# Reading an Interface: Variants of a Minibinder Against an Rpn Family Protein

The target is an Rpn family recombination-promoting nuclease/putative transposase from *Anaerovibrio*; the sequence shown may be only one domain of it. Members of this family are associated with cutting DNA.

Target sequence: MKRLIYIEHQTTINPNIPLRFLSYVDELYKRYTSTSHKKIYGDDLLKIPAPEFYVFYDGNDTSFEQQTLKLSDAFETQSDKLELTVHVYNLADGMNDALKRKCLPIGEYSIFSNAYKHFRQQKIEIDHAVDAAIKYCLENNVMV

The site combines three kinds of surface. One is the target's first strand, Met1 to His9, whose backbone can pair with a strand from a partner. Beside it lies a largely apolar patch that includes Phe56, Leu91, Leu99, Ile106, Tyr109 and Phe112. Around these sit charged residues: Lys2, Arg3, Arg31 and Lys102 are basic, while Glu108, Asp127 and Asp131 are acidic.

The binder is an 85-residue minibinder. Its second strand runs alongside the target's first strand, a loop follows, and its second helix covers the apolar patch.

Starting design: QIEEEFVEAASDPNGTIELELTGSDGTEIDIFLYPEENPAFERAEQFEFFAGFQFALIRYLLEDILGIDIDAIDWDVEVRQIDDN

Backbone model:
Amino acid sequence: MKRLIYIEHQTTINPNIPLRFLSYVDELYKRYTSTSHKKIYGDDLLKIPAPEFYVFYDGNDTSFEQQTLKLSDAFETQSDKLELTVHVYNLADGMNDALKRKCLPIGEYSIFSNAYKHFRQQKIEIDHAVDAAIKYCLENNVMV
Amino acid sequence: QIEEEFVEAASDPNGTIELELTGSDGTEIDIFLYPEENPAFERAEQFEFFAGFQFALIRYLLEDILGIDIDAIDWDVEVRQIDDN
């Protein structure tokens, strides 16, 4: 059975990520059904792969370790007639630390990301903050 | 094996990456990774580091969130990079 998995890495929670994922999967289903040559209007049920949606969050909000975002939260009135649920995993410092130690590349990226955020909080220009964070990582045997 | 193909195929870590996996056990997974645009990802000298991070997210999801034993399956792998324009 084919599964569709959508993953996004974010440094800021975008509250509209469920709506963006709806657009992404619609575009994919349209390409899938167009290569099936107008079968969307046919007599047979088209089988389409079910989607799953994940976000890995690497920002400054430490109020959650995991959460869900729902498309229905954006509706002007409450409705359960259409739903898309996004599962969010927090990579912020102090969150999921066992994961970061188990998955070395995720842990090393977190070192880079924390250094970058530190320099940006000091109002250092983006390109210089990137360079400073890279230098910091190299000095600490990260990015080898 | 999958990581090596992912890193070799990925040319711009800011771009959307499609990873299509077909397992010897009949498992079929199509993964779309949408990285947040980050100026750091434009640094060519650190390309493998950032691509390795992106693949590590995929591996963690498959193994720890979905419980798929990736190493127990022989995979046919196709990786495509999609313009993020």

Structures and binding effects here are computed, not measured; plausible as they may be, they remain predictions.

Each variant is compared with the template, meaning the best design so far. A variant with higher predicted affinity becomes the new template; otherwise its swaps are dropped. Before reading each outcome, try to guess it.

## 1. Tyr60Trp

Binder Tyr60 sits in the second helix, where its ring rests against target Phe56, Leu99 and Cys103. The swap replaces it with a larger aromatic residue.

Predicted affinity is lower, so the template stays as it is. Trp60 still reaches Phe56 and Leu99, and it adds Tyr89 and Ile106 but gives up Cys103. Elsewhere, binder Glu20 loses its salt bridge with Lys2, and Arg43 loses its salt bridge with Asp127 and its contact with Ile134. A likely reason is size: the bulkier tryptophan may fit this already occupied spot less well.

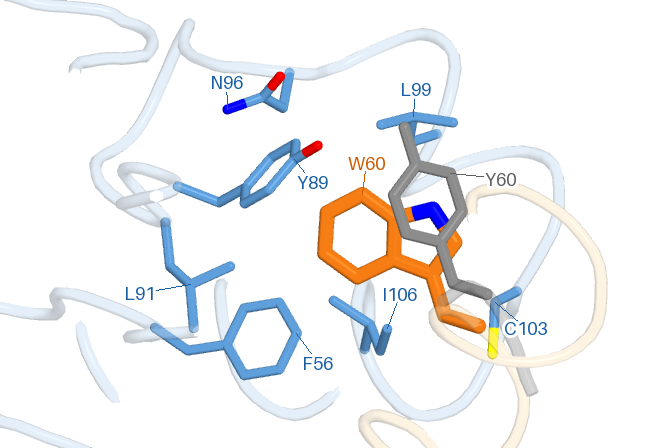
Close-up of Tyr60Trp, with the old side chain in gray, the new one in orange and target residues, including Phe56, Leu99 and Ile106, in blue. Throughout, dashed lines are the polar contacts of just the one model drawn; the text counts only contacts that most of the models share.

## 2. Glu20Asn

Glu20 lies on the binder's first strand and forms a salt bridge with target Lys2. Asparagine is polar but carries no charge.

Predicted affinity is essentially unchanged, and the template is kept. Asn20 makes no lasting contact with the target, and binder Asp30 loses its contact with Leu4. The inference is that this salt bridge adds little to the predicted binding.

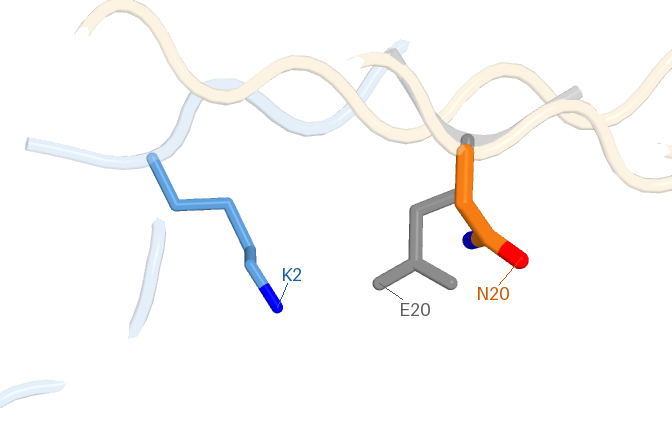
Close-up of Glu20Asn, with target residue Lys2.

## 3. Asp30Val/Phe41His/Leu61Met

Asp30, on the second strand, touches target Lys2 and Leu4 while its backbone pairs with Arg3 and Ile5. Phe41, in the loop, only grazes Tyr109. Leu61, in the second helix, nestles among Ile5, Ile7, Tyr54 and Phe56.

This variant has lower predicted affinity and is not carried forward. Val30 and Met61 keep the contacts of the residues they replace, and His41 gains a hydrogen bond to Tyr109. The changes for the worse are elsewhere: the salt bridges from Glu20 to Lys2 and from Arg43 to Asp127 disappear, and binder Glu45 comes close to Asp131. Repulsion between those two negative charges may contribute, but the three swaps cannot be separated.

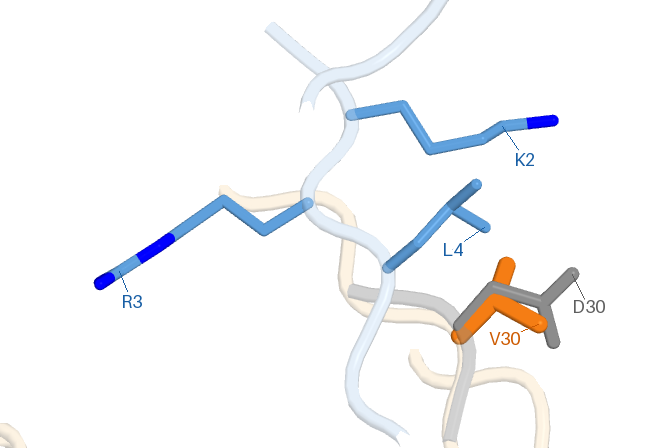
Close-up of Asp30Val, with target residues Lys2, Arg3 and Leu4.

## 4. Leu57Ile

Leu57 is a second-helix residue that contacts target Phe56 and Ile106. Isoleucine has the same number of carbons, arranged differently.

Predicted affinity barely moves, and the template stands. Ile57 touches the same two target residues. The similar size and greasiness of the two side chains probably explain the tolerance.

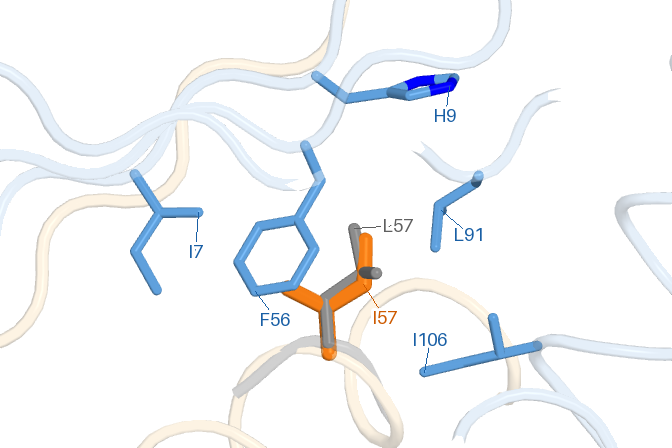
Close-up of Leu57Ile, with target residues including Phe56, Leu91 and Ile106.

## 5. Phe32His/Pro39Met/Leu66Lys

Phe32, on the second strand, lies against target Tyr6 and Leu28, and its backbone pairs with Ile5 and Ile7. Pro39, in the loop, touches Ile126. Leu66, in the second helix, contacts Arg3.

The outcome is lower predicted affinity, and none of the three swaps is kept. His32 retains the contacts of Phe32. Met39 leaves Ile126 and only brushes Tyr109. Lys66 forms a salt bridge with Glu52, but its positive charge also sits near that of Arg3. Binder Glu18 gains a salt bridge with Arg31, while Glu20 loses the one with Lys2, and Ile29 and Ile31 both lose contact with Ile5. The like charges at Lys66 and Arg3 are one plausible cost among several.

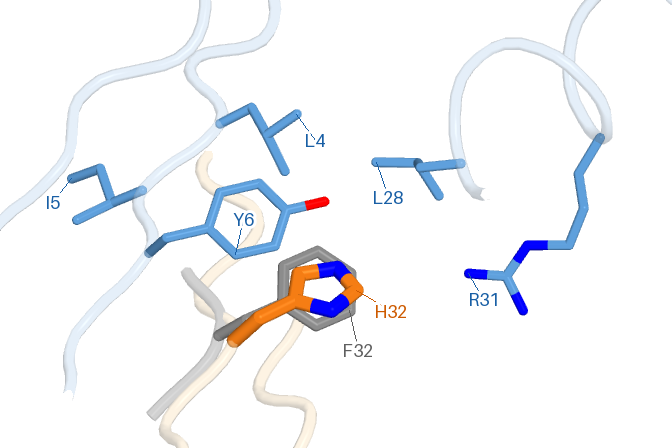
Close-up of Phe32His, with target residues including Tyr6, Leu28 and Arg31.

## 6. Ile29Leu/Asp30Leu/Ile70Leu

Ile29 and Asp30 are neighbors on the second strand. Ile29 touches target Ile5; Asp30 touches Lys2 and Leu4, with its backbone paired to Arg3 and Ile5. Ile70, in a loop, has no lasting contact with the target.

Predicted affinity is higher, and all three swaps enter the template. Leu29 now contacts Arg3 instead of Ile5. Leu30 keeps its predecessor's contacts and backbone pairing and adds Leu28. Leu70 still makes no lasting contact. There are losses too: Leu61 leaves Ile5, Ile65 leaves Tyr54, Leu66 leaves Arg3, and binder Arg80 comes near the like-charged Arg31. The added apolar contact at Leu30 may help, but no variant isolates it from the other two swaps.

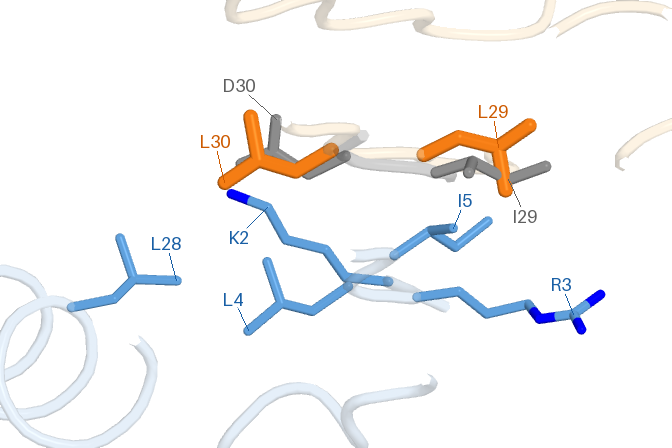
Close-up of Ile29Leu and Asp30Leu, with target residues including Lys2, Arg3, Ile5 and Leu28.

## 7. Glu28Asp/Glu36Asp/Asn38Tyr

Glu28, on the second strand, touches target Lys2 while its backbone pairs with Met1 and Arg3. Glu36, in the loop, pairs through its backbone with His9, and its side chain hydrogen-bonds to Thr11 and lies near Gln10. Asn38, also in the loop, hydrogen-bonds to Tyr109.

The variant is set aside with lower predicted affinity. Asp28 gains a salt bridge with Lys2, and Asp36 keeps the contacts of Glu36. Tyr38, however, has no lasting contact. Nearby, Ala40 and Arg43 both leave Val130, and the Arg43 side chain loses a hydrogen bond to the backbone of Asp127. The lost polar contacts in the loop may outweigh the new salt bridge, though the swaps are not tested separately.

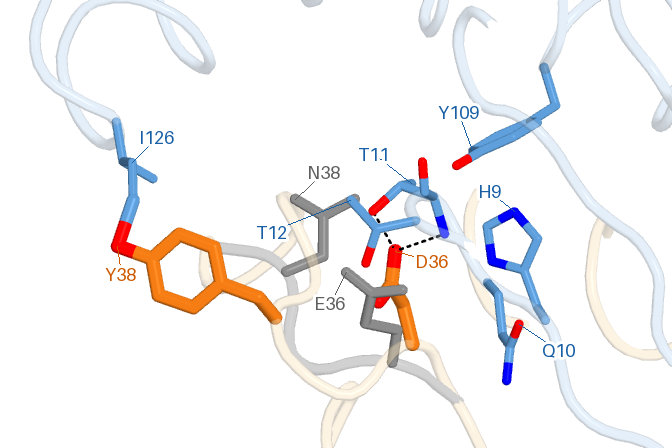
Close-up of Glu36Asp and Asn38Tyr, with target residues including His9, Thr11 and Tyr109.

## 8. Glu28Ser/Phe53Asn/Ala56Val

Glu28 is as described in the previous variant. Phe53, in the second helix, reaches target His9, Leu91, Ile106 and Tyr109. Ala56, one turn further along, touches Pro105 and Ile106.

Here predicted affinity falls a long way, and the template remains. Ser28 and Val56 keep the contacts of the residues they replace, but Asn53 holds on only to Tyr109. Tyr34 loses its backbone bond with His9, and the loop residues Pro39 and Ala40 lose Ile126 and Phe112. Small gains by Tyr60 and Ile65 do not offset this. Asparagine is smaller and more polar than phenylalanine, so it probably suits this apolar pocket poorly, although its share of the drop is not isolated.

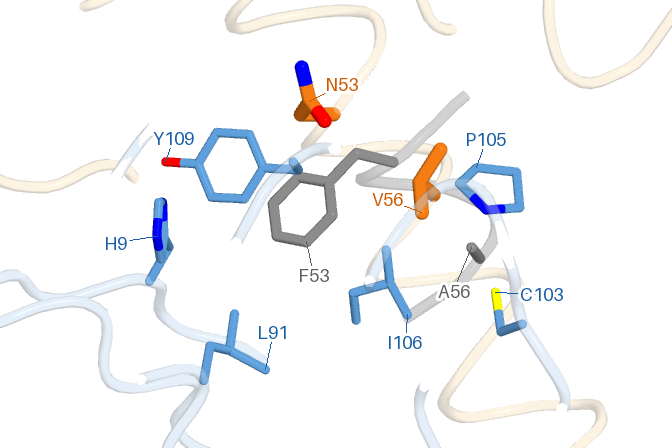
Close-up of Phe53Asn and Ala56Val, with target residues including His9, Leu91, Ile106 and Tyr109.

## 9. Phe50Trp/Leu61Met/Leu66Asn

All three positions are in the second helix. Phe50 touches target Tyr109, Phe112 and Met143; Leu61 touches Ile7 and Tyr54; Leu66 sits at the fringe of Arg3, Ile5, Glu52 and Tyr54.

The result is lower predicted affinity, with no change to the template. Trp50 keeps the contacts of Phe50, Met61 adds Ile5, and Asn66 gains hydrogen bonds to Arg3 and Tyr54. Phe49 loses Val142, while Arg80 moves away from Arg31. Most of these changes look neutral or favorable, so the contacts do not explain the decline.

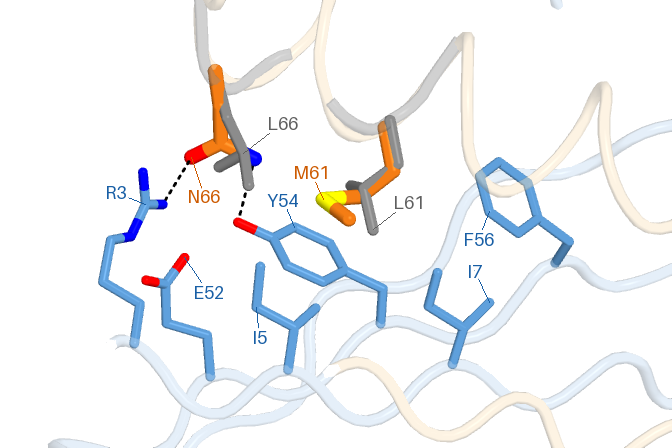
Close-up of Leu61Met and Leu66Asn, with target residues including Arg3, Ile7, Glu52 and Tyr54.

## 10. Glu36Tyr

Glu36 is again the loop residue that bonds through its backbone with target His9 and through its side chain with Thr11. Tyrosine brings a large ring and no negative charge.

As a lone swap, it gives lower predicted affinity, and Glu36 is retained. Tyr36 still touches His9, Gln10 and Thr11 and gains a hydrogen bond to Tyr109, but the bonds to His9 and Thr11 are gone. Phe49 also leaves Val142, and Arg80 no longer sits near Arg31. A plausible reading is that one new hydrogen bond does not make up for the polar contacts lost.

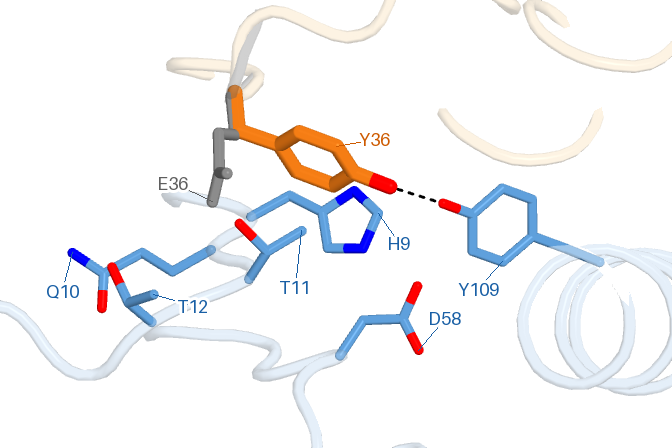
Close-up of Glu36Tyr, with target residues including His9, Thr11 and Tyr109.

## 11. Glu28Lys/Glu36Asp/Phe49Trp

Glu28 and Glu36 have the contacts already described. Phe49, at the start of the second helix, touches target Glu108, Tyr109, Val142 and Met143.

Predicted affinity is lower once more, and the template is unchanged. Lys28 keeps its backbone pairing but places a positive charge beside Lys2. Asp36 keeps its hydrogen bonds and loses contact with Thr11's surface. Trp49 retains Tyr109 and Met143 but not Glu108 or Val142. Ala40, Arg43 and Phe53 also lose contacts with Val130, Ile134 and Leu91 respectively. Repulsion between the two lysines is a likely contributor, not a proven cause.

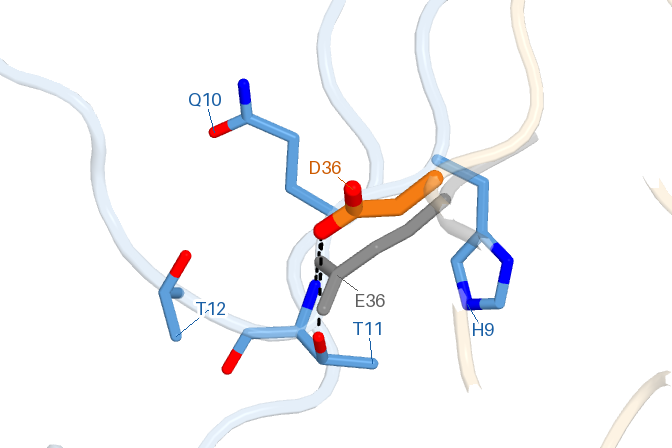
Close-up of Glu36Asp, with target residues His9, Gln10, Thr11 and Thr12.

## 12. Glu36Leu/Phe53Gly/Leu61Tyr

This variant alters the loop and the second helix together. Glu36 bonds with target His9 and Thr11, Phe53 fills the space among His9, Leu91, Ile106 and Tyr109, and Leu61 touches Ile7 and Tyr54.

Predicted affinity is much lower, and the swaps are discarded. The modelled complex is too uncertain to assign new contacts to any of them. Glycine has no side chain to replace the phenylalanine ring, which may account for part of the loss, but the other two swaps could matter as well.

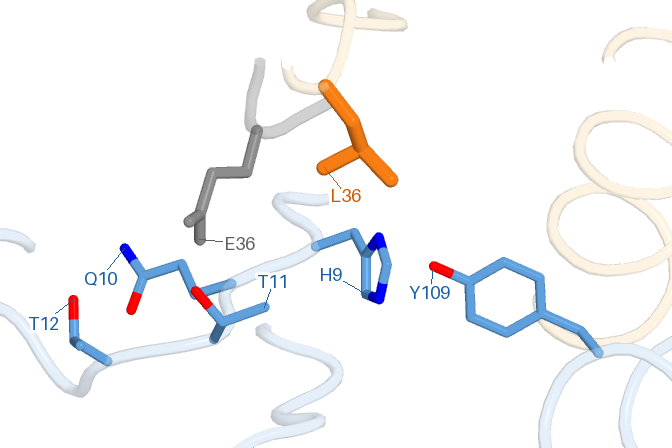
Close-up of Glu36Leu, with the variant laid onto the earlier design's pose and target residues including His9, Thr11 and Tyr109.

## 13. Gly52Arg

Gly52 lies in the second helix at the margin of the interface, just within reach of target Pro105. Arginine is long and positively charged.

Predicted affinity is effectively level with the template, which stays in place. Arg52 has the same marginal contact with Pro105. The side chain probably extends away from the target, where its size and charge have little effect.

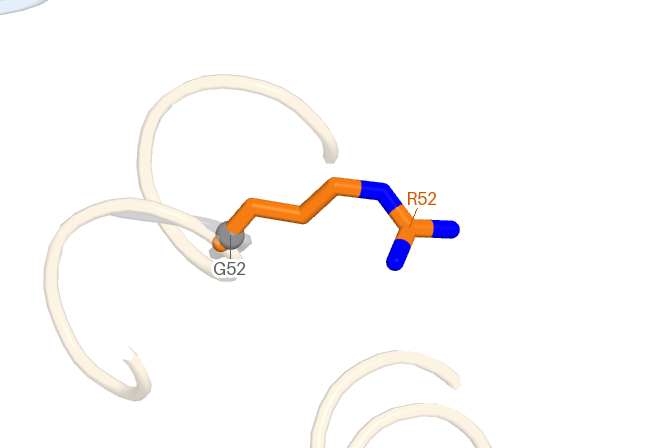
Close-up of Gly52Arg; no target residue is close enough to be drawn.

## 14. Tyr34Leu

Tyr34 stands where the second strand gives way to the loop. It touches target Tyr6, Glu8 and Tyr24, and its backbone bonds with Ile7 and His9. Leucine is smaller and has no hydroxyl group.

Predicted affinity is higher, and Leu34 joins the template. It keeps the side-chain contacts of Tyr34 and adds Phe21, though its backbone bond with His9 is lost. Glu36 exchanges its backbone bond with His9 for a side-chain one, while Leu30 leaves Leu28 and Phe32 leaves Leu4. Since this is a single swap, the gain belongs to it; a compact, fully apolar side chain probably suits the space beside Phe21 and the tyrosines.

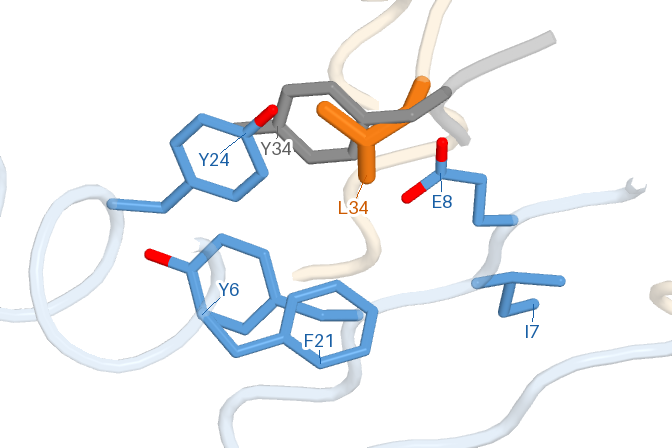
Close-up of Tyr34Leu, with target residues including Tyr6, Phe21 and Tyr24.

## 15. Phe47Arg/Gly52Arg/Tyr60Ala

All three swaps fall in the second helix. Phe47 has no lasting contact with the target, Gly52 is at the margin near Pro105, and Tyr60 touches Phe56, Leu99 and Cys103.

Predicted affinity drops sharply, and the template is kept. Arg47 and Arg52 contact the target no more than their predecessors did. Ala60 retains Leu99 and Cys103 but loses Phe56. In the loop, Pro39 and Ala40 lose Ile126 and Phe112, and Glu42 comes near the like-charged Asp127, while Gln46 gains a hydrogen bond to Asp131. Alanine is probably too small to replace tyrosine here, but Phe47Arg could also contribute.

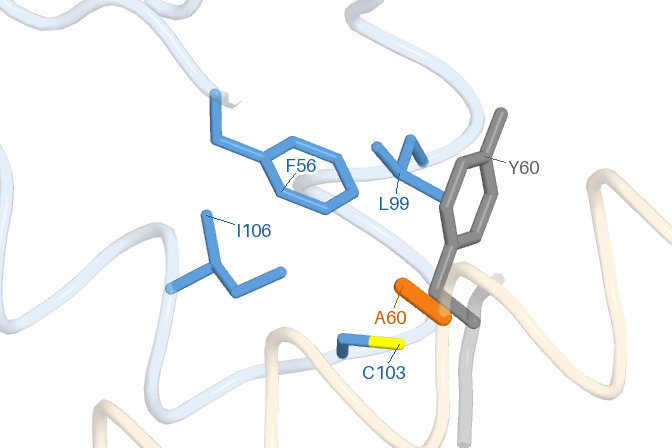
Close-up of Tyr60Ala, with target residues Phe56, Leu99, Cys103 and Ile106.

## 16. Ala44Leu/Gly52Arg/Arg59Lys

Ala44 is in the loop leading into the second helix, and neither it nor Arg59, in the helix, has a lasting contact with the target. Gly52 is again at the margin near Pro105.

Predicted affinity is lower, and no swap is adopted. Leu44 now reaches Phe112 and Arg52 settles against Pro105, while Lys59 remains without contact. Asn38 and Phe41 gain contacts with Thr11. In exchange, Pro39 loses Ile126, and Ala40 loses Phe112 and Val130. The larger Leu44 may be crowding its loop neighbors away from the target, an inference the combined swaps cannot confirm.

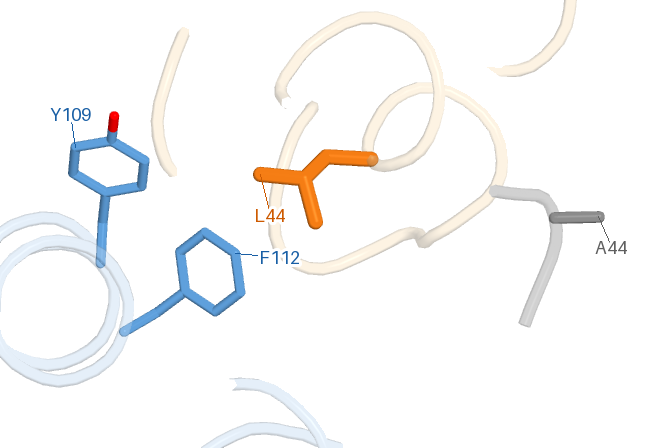
Close-up of Ala44Leu, with the old binder laid onto the new pose and target residues Tyr109 and Phe112.

## 17. Leu61Val

Leu61, in the second helix, touches target Ile7, Tyr54 and Phe56 in the current template. Valine is slightly smaller and equally apolar.

Predicted affinity is practically the same, so Leu61 stays. Val61 keeps every contact of Leu61. Elsewhere the changes are mixed: Leu30 regains Leu28 and Phe32 regains Leu4, while Ile31 loses Ile7 and Glu36 returns to backbone bonding with His9. The modest difference in size probably matters little here.

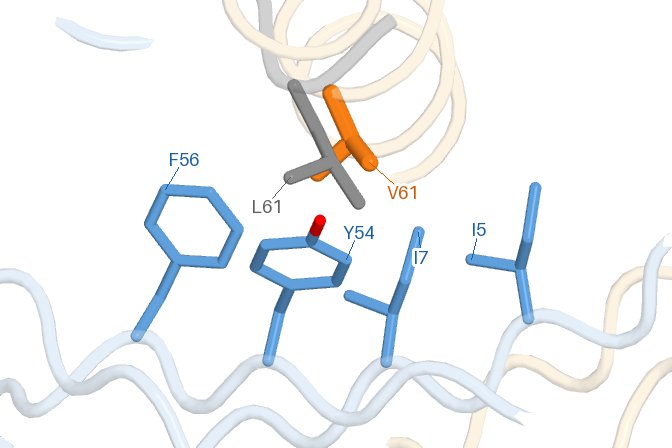
Close-up of Leu61Val, with target residues Ile5, Ile7, Tyr54 and Phe56.

## The final design

The best design by prediction carries Ile29Leu, Asp30Leu, Tyr34Leu and Ile70Leu. Its predicted affinity is higher than that of the starting design, and its modelled interface is confident.

Final design: QIEEEFVEAASDPNGTIELELTGSDGTELLIFLLPEENPAFERAEQFEFFAGFQFALIRYLLEDILGIDLDAIDWDVEVRQIDDN

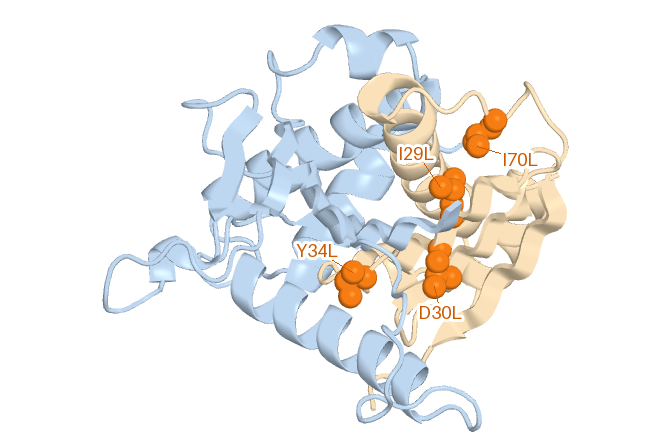
The whole final complex, with the target in pale blue, the binder in pale orange and the side chains that differ from the start as orange spheres.

## What this target wants from a binder

The predictions favor a strand paired with the target's first strand, backed by a helix with an apolar face. Along the strand, position 34 favors a compact apolar side chain: leucine there is the clearest single improvement. Leucine at position 30 belongs to an improved group, but valine there belongs to a weaker one, so the lesson is not simply "make it greasy".

On the helix, position 53 appears to need a large aromatic side chain, since both groups that remove it fall far. Position 60 favors tyrosine: tryptophan alone is worse, and alanine appears in a group that is much worse. Phenylalanine is the safer choice at positions 49 and 50, where tryptophan occurs only in weaker groups. Positions 57 and 61 need modest apolar side chains, and tolerate isoleucine and valine respectively.

In the loop, glutamate is the best choice seen at position 36. Tyrosine alone is worse, while aspartate and leucine appear only in weaker groups. Charge calls for more care. The salt bridges from Arg43 to Asp131 and from Asp64 to Lys102 are present in the final model, but neither residue is ever swapped, and losing the one from Glu20 costs almost nothing. It seems wise to avoid a positive charge beside Lys2 or Arg3, a small or polar residue in the pocket of Phe53, and added bulk at position 44, though each of these warnings rests on combined swaps.